User: The target is bacterial elongation factor Tu: MLRGTKREEVERGQVLAKPGSITPHTHFTGEVYVLSKEEGGRHTPFFNNYRPQFYFRTTDVTGAIELPKDKEMVMPGDNVTITVKLIAPIAMEEGLRFAIREGGRTVGAGVVSKIIE

The starting minibinder is: SNHPSLAEMKRIIAENVAYLRQLVSDPHPDQAEVRKVADALKKLMEYVVRHHTEREARGTAQTLIRTLRGLLKVAKQPESFRTIRRLIRQVQAL

The two are predicted to dock like this:
């Protein structure tokens, strides 16, 4: 495939991900920082099965959070590894950054660390 | 795994009660936020029950219930009053 004019940008010495390396997924782990209340985050801890919005690029999608087995709550200001199951698939790859939101307000920030499904 | 001390749990509970008081004292409270804080207080008290002695949990619950009964006197909206009452009953049942 040597003659597609729309493909010239991909080949101009930039390292670009191959087409298809970003596919839709619903189930992943993320490394998250939870904003403190002073940073505009939650005033309360959250617990297993918290269902905030996950903001990827320009789209909010609700997802359920599973905490690590040895962690029963997450405090504002904590760093935490979470497992997420989204209600709808989002195109993603490892390293994709996202926000966690409640009613349009950012309450956390994270990065996709492992895609499960 | 790190389990917060009883003293730390009491401080977190007190902070959330103070926030709940602020919310329910408002003439036009955000009822979704009131419900979130009430749910968090219930879960914080459940945590105390699971991870601390029965005597410590009972004392913490009694203090929380007394403080929540005080909030009934300042709640400006019937829905807030009902949420606080429900929380009191939930904590009593722990």
């Amino acid at each position: 495939m040597l003659r597609g004019t729309k493909r010239e940008e991909v080949e101009r010495g930039q390292v670009l991900a191959k087409p298809g390396s970003i596919t839709p997924h619903t189930h992943f782990t993320g490394e998250v920082y939870v904003l403190s209340k002073e940073e505009g985050g939650r005033h309360t801890p959250f617990f297993n099965n918290y269902r905030p919005q996950f903001y990827f690029r320009t789209t909010d999608v609700t997802g359920a959070i599973e905490l690590p087995k040895d962690k029963e709550m997450v405090m504002p200001g904590d760093n935490v590894t979470i497992t997420v199951k989204l209600i709808a698939p989002i195109a993603m790859e490892e390293g994709l950054r996202f926000a966690i939101r409640e009613g349009g307000r950012t309450v956390g920030a994270g990065v996709v660390s492992k895609i499960i499904e | 795994s790190n389990h917060p001390s009883l003293a730390e749990m009491k401080r977190i509970i007190a902070e959330n009660v103070a926030y709940l008081r602020q919310l329910v004292s408002d003439p036009h409270p955000d009822q979704a936020e009131v419900r979130k804080v009430a749910d968090a207080l219930k879960k914080l008290m459940e945590y105390v029950v699971r991870h601390h002695t029965e005597r410590e949990a009972r004392g913490t619950a009694q203090t929380l219930i007394r403080t929540l009964r005080g909030l009934l006197k300042v709640a400006k909206q019937p829905e807030s009053f009902r949420t606080i009452r429900r929380l009191i009953r939930q904590v009593q049942a722990l």

Reply: Every structure here, and every gain, loss or tie in binding, is computed rather than measured.

User: Binder V37, in helix 2, rests against target T44. Might the V37Y variant be expected to bind more poorly?

Reply: Yes, poorer binding is expected, so the starting design remains the template. The variant has no reliable pose; perhaps the ring is too bulky here.

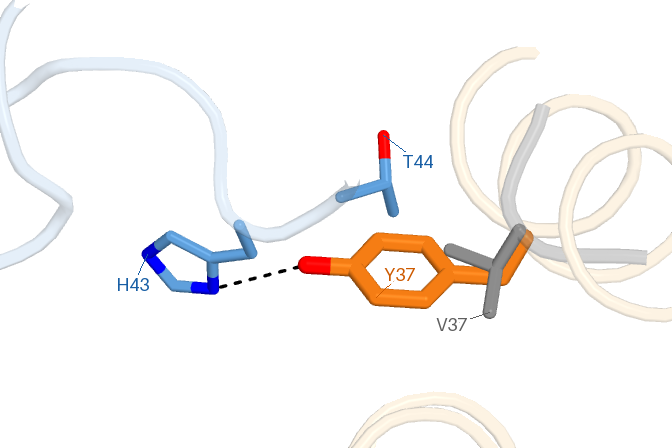
V37Y near target H43 and T44, with the old side chain gray, the new one orange and target residues blue. In every panel, a dashed line is a polar contact in that particular model; the discussion ignores those that don't recur across predictions.

User: At that same contact with T44, is there any binding benefit from V37Q?

Reply: None; it is a large predicted liability. Placement is again uncertain. Both replacements are longer and more polar than valine, suggesting that a compact hydrophobic residue fits best.

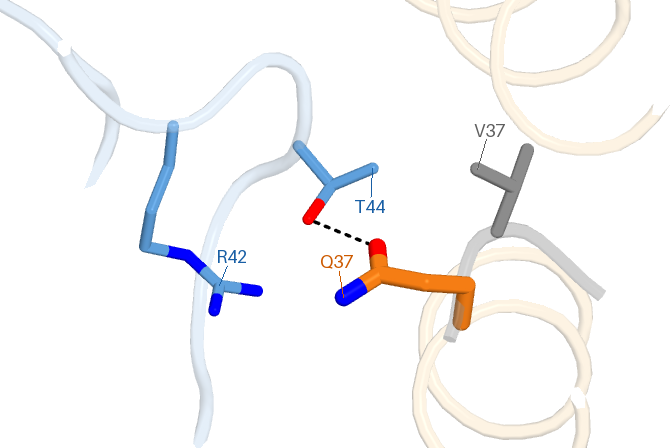
V37Q near target R42 and T44.

User: Binder N16, in helix 1, only grazes target H43, T44 and P45. Up, down or flat: how does N16Q affect binding?

Reply: Up, by prediction, and this becomes the template. Q16 hydrogen-bonds to the H43 backbone and lies against T44, while binder A40 gains contact with P45. The extra methylene probably brings the amide within reach of the target loop.

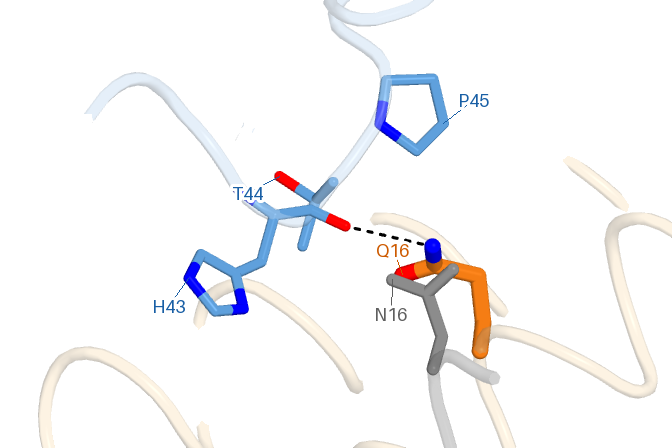
N16Q with target H43, T44 and P45.

User: Binder loop residue N2 skims target D70 and K71, and H51 in helix 2 touches and hydrogen-bonds to target E72. Would N2H with H51R make the binder better?

Reply: Probably not; it looks about unchanged, so neither mutation is kept. H2 has no lasting contact, and R51 forms a salt bridge with E72, perhaps trading one polar interaction for a comparable one.

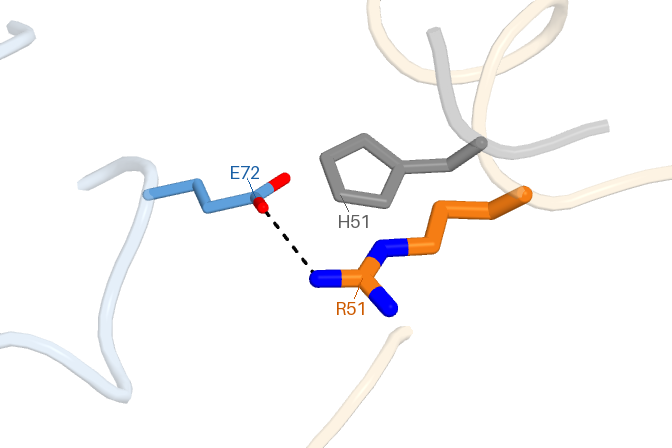
H51R beside target E72.

User: Binder M9, in helix 1, leans on target M73. If the template acquires M9H, which direction would binding move?

Reply: Downward, most likely, so M9 stays. H9 hardly reaches M73, and binder L44 loses target P45. A shorter, more polar side chain probably covers the target methionine less well.

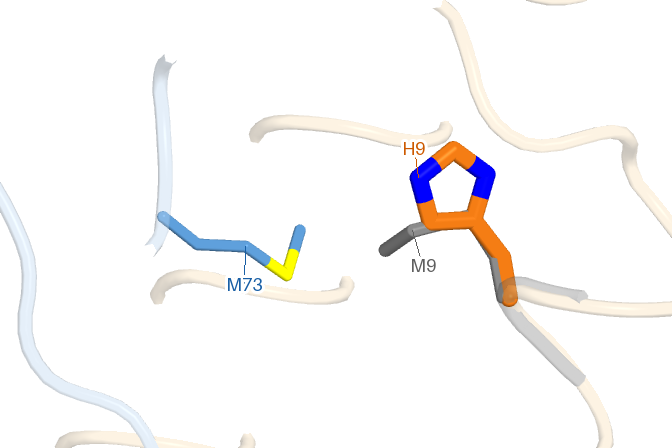
M9H beside target M73.

User: Binder Y19, in helix 1, lies against target H43. Might Y19N be expected to weaken binding?

Reply: Yes, much poorer binding is expected, and the template stands. No dependable pose emerges, but asparagine is plausibly too small to replace the ring's contact with histidine.

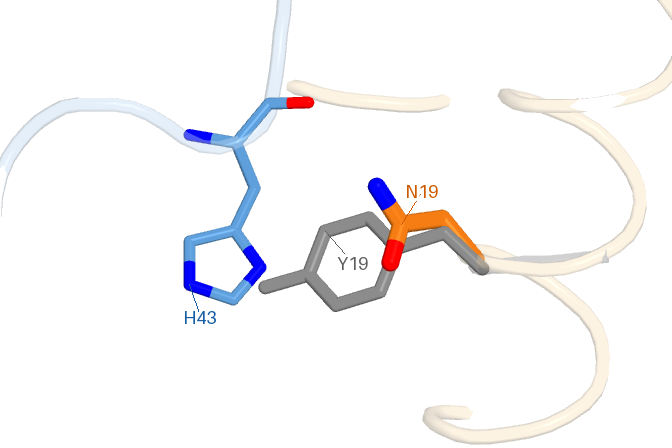
Y19N laid onto the earlier design's pose, beside target H43.

User: Is there any benefit from Y19F at that H43 contact?

Reply: None; it is a predicted liability, though milder than Y19N, and tyrosine stays. F19 still meets H43. Binder E33 gains a salt bridge to target R105, while binder L44 loses target P45. The hydroxyl seems to matter, although the contacts do not show why.

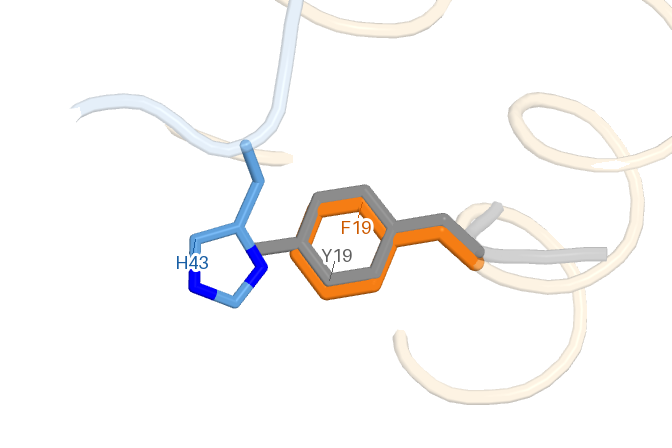
Y19F beside target H43.

User: Returning to binder M9 and its contact with target M73, does M9Y send binding up, down or flat?

Reply: Flat, as modelled, so the template keeps M9. Y9 holds onto M73 and hydrogen-bonds to target E72. Binder A40 and Y47 gain target F47, and Y47 bonds to the E72 backbone, but Y47 loses M73 and binder L44 loses target P45. Gains and losses may cancel.

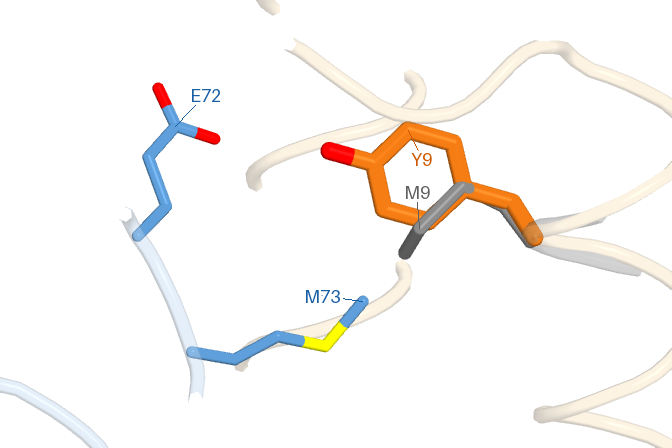
M9Y with target E72 and M73.

User: In helix 2, binder K36 forms a salt bridge with target E102 but sits near the positive target residues R42 and R105. Binder K43 rests on target F47. Would K36N with K43Y make the binder better?

Reply: Probably not; it looks far worse, and both are dropped. N36 just brushes target T44, and Y43 retains F47. Binder A40 gains F47, while binder L44 loses target P45. These shifts do not readily explain so large a fall, and this step cannot separate the mutations.

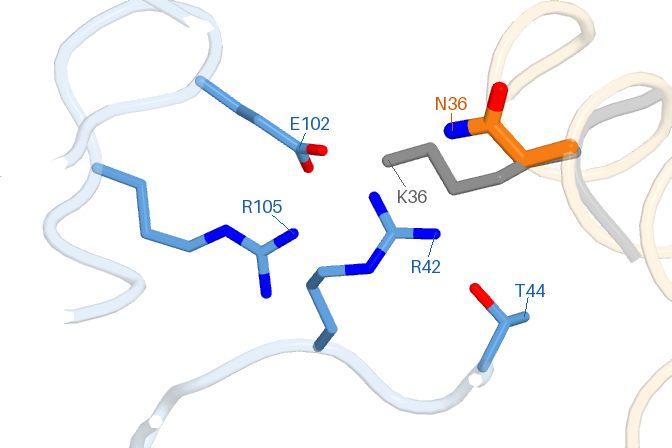
K36N among target R42, T44, E102 and R105.

User: Suppose the template acquires K36T alone, replacing that lysine near target E102, R42 and R105. Which way would binding move?

Reply: Upward, most likely, and this is the new template. T36 nestles against target T44. That packing, with relief from the arginines' repulsion, seems to outweigh the lost salt bridge.

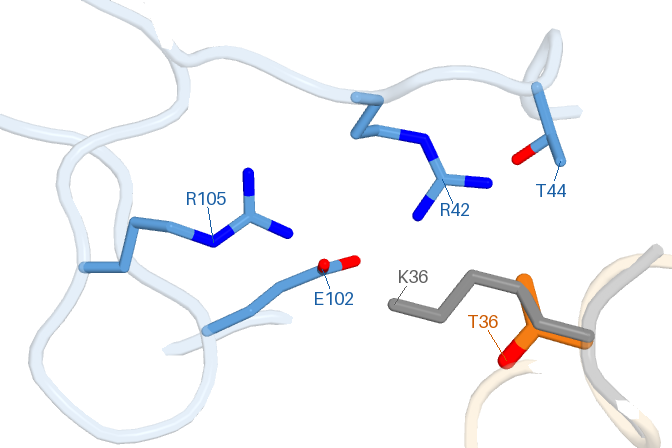
K36T among target R42, T44, E102 and R105.

User: Neither binder P4, in a loop, nor M45, in helix 2, touches the target consistently. Might P4K with M45A be expected to bind more poorly?

Reply: No; it is predicted to bind better, and both mutations join the template. K4 settles against target M73, while A45 makes no regular contact. Lysine's hydrocarbon stretch may help cover M73, but neither mutation can take sole credit.

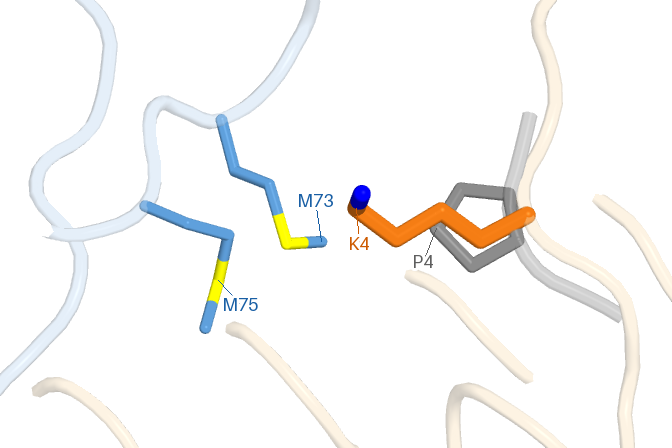
P4K near target M73 and M75.

User: With binder K4 now against target M73, is there any benefit from K4E?

Reply: None; the predicted loss is large, so K4 stays. E4 scarcely meets M73. Glutamate offers less hydrocarbon, and its charge may be unwelcome near target D70 and E72.

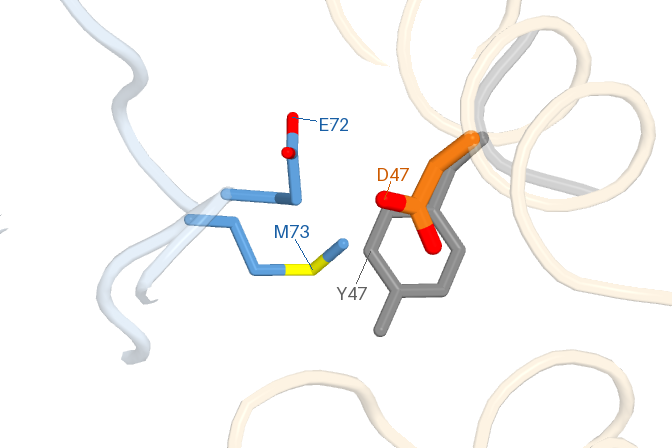
K4E near target M73 and M75.

User: Binder Y47, in helix 2, lies across target E72 and M73. Up, down or flat for Y47D?

Reply: Sharply down, by prediction, so Y47 remains. D47 still touches M73 but puts a negative charge beside E72. Binder H51 loses its E72 hydrogen bond and T36 leaves target T44, although binder N2 and K4 pick up target D70 and M75, respectively. Repulsion and the missing ring are likely causes.

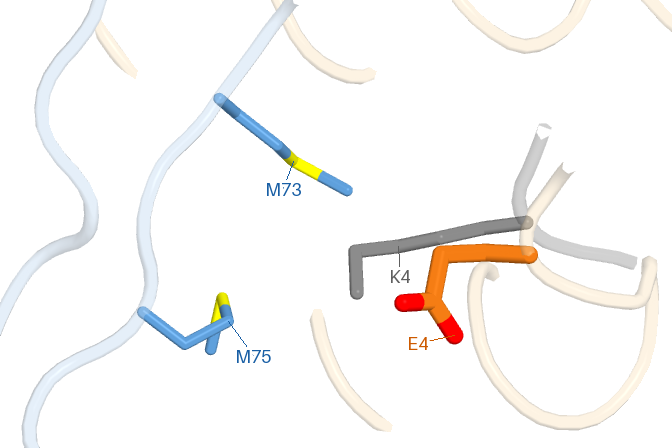
Y47D with target E72 and M73.

User: In helix 2, binder E33 grazes target H43, and binder R50 forms a salt bridge with target E72. Would E33V with R50E make the binder better?

Reply: Probably not; it looks much worse, leaving the template unchanged. Neither new residue keeps a target contact, and binder T36 loses target T44. Reversing the charge facing E72 is a plausible cause, though this step does not isolate it.

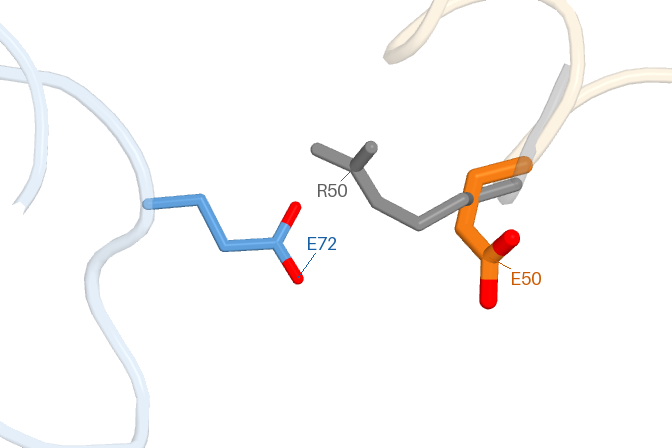
R50E near target E72.

User: Also in helix 2, binder A40 touches target P45, and binder K43 touches target F47. If the template acquires A40M and K43A, where would binding go?

Reply: Far downward, most likely, so neither is kept. M40 reaches P45 and F47, and A43 still meets F47, but binder T36 and V37 both lose target T44. Methionine may wedge the helix away from the loop, though shortening K43 could also contribute.

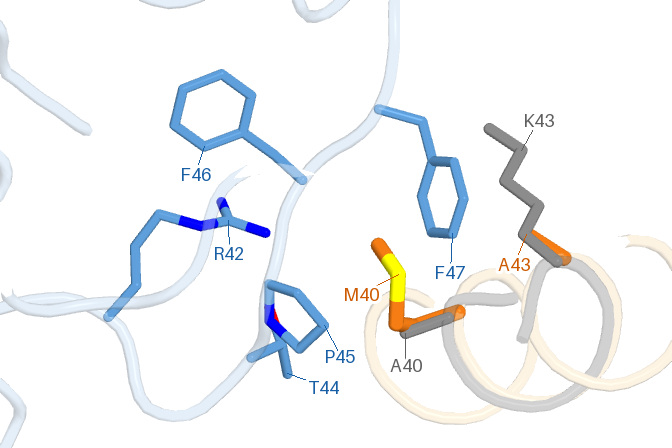
A40M and K43A with target R42, T44, P45, F46 and F47.

User: Binder Q16 bonds to the target's H43 backbone and touches T44 and P45, while binder Y19 rests on H43. Might Q16K with Y19L be expected to bind more poorly?

Reply: Yes, far poorer binding is expected, and the template holds. The pose is too uncertain for contacts to be read. Losing the amide, the aromatic ring or both may undo the grip on H43.

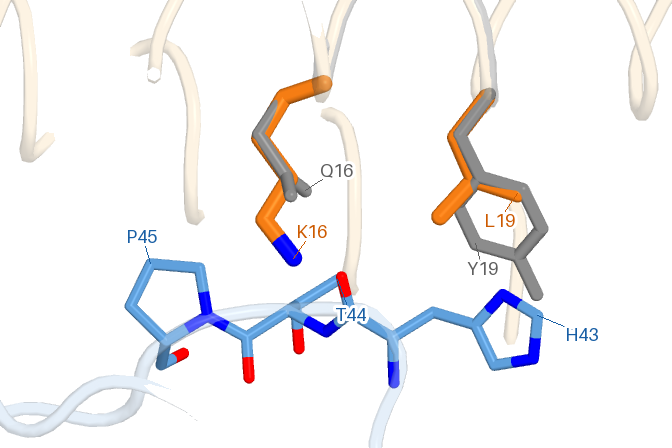
Q16K and Y19L laid onto the earlier design's pose, with target H43, T44 and P45.

User: Which design is best overall?

Reply: The one carrying P4K, N16Q, K36T and M45A, which has a confident modelled interface and is predicted to bind far better than the start: SNHKSLAEMKRIIAEQVAYLRQLVSDPHPDQAEVRTVADALKKLAEYVVRHHTEREARGTAQTLIRTLRGLLKVAKQPESFRTIRRLIRQVQAL

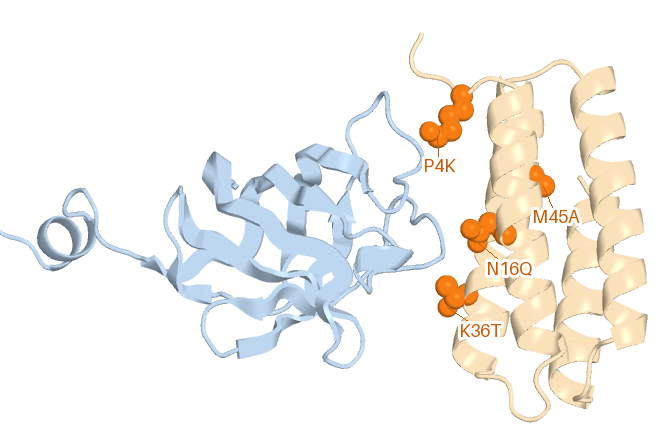
The final complex, with the target pale blue, the binder pale orange and side chains that differ from the start as orange spheres.

User: What does this target want from a binder?

Reply: The predictions favor close packing on two stretches of target loop. For the stretch from R42 to F47, they favor a binder with glutamine at 16 to reach the backbone, tyrosine at 19 against H43, and compact residues at 36, 37 and 40 against T44 and P45. Binder K43 and L44 cover target F47, with L44 also reaching P45 and M73.

For the stretch from D70 to M75, they favor hydrocarbon surface from binder K4, M9, I12 and Y47 over the two methionines. Polar partners meet the acids: binder N2 for D70, and R50 and H51 for E72.

They argue against acidic residues facing that second stretch, longer side chains at binder 37, lysine at 36, histidine at 9 and replacing Y19. Bulk at 40 is also suspect, though that rests on a paired mutation.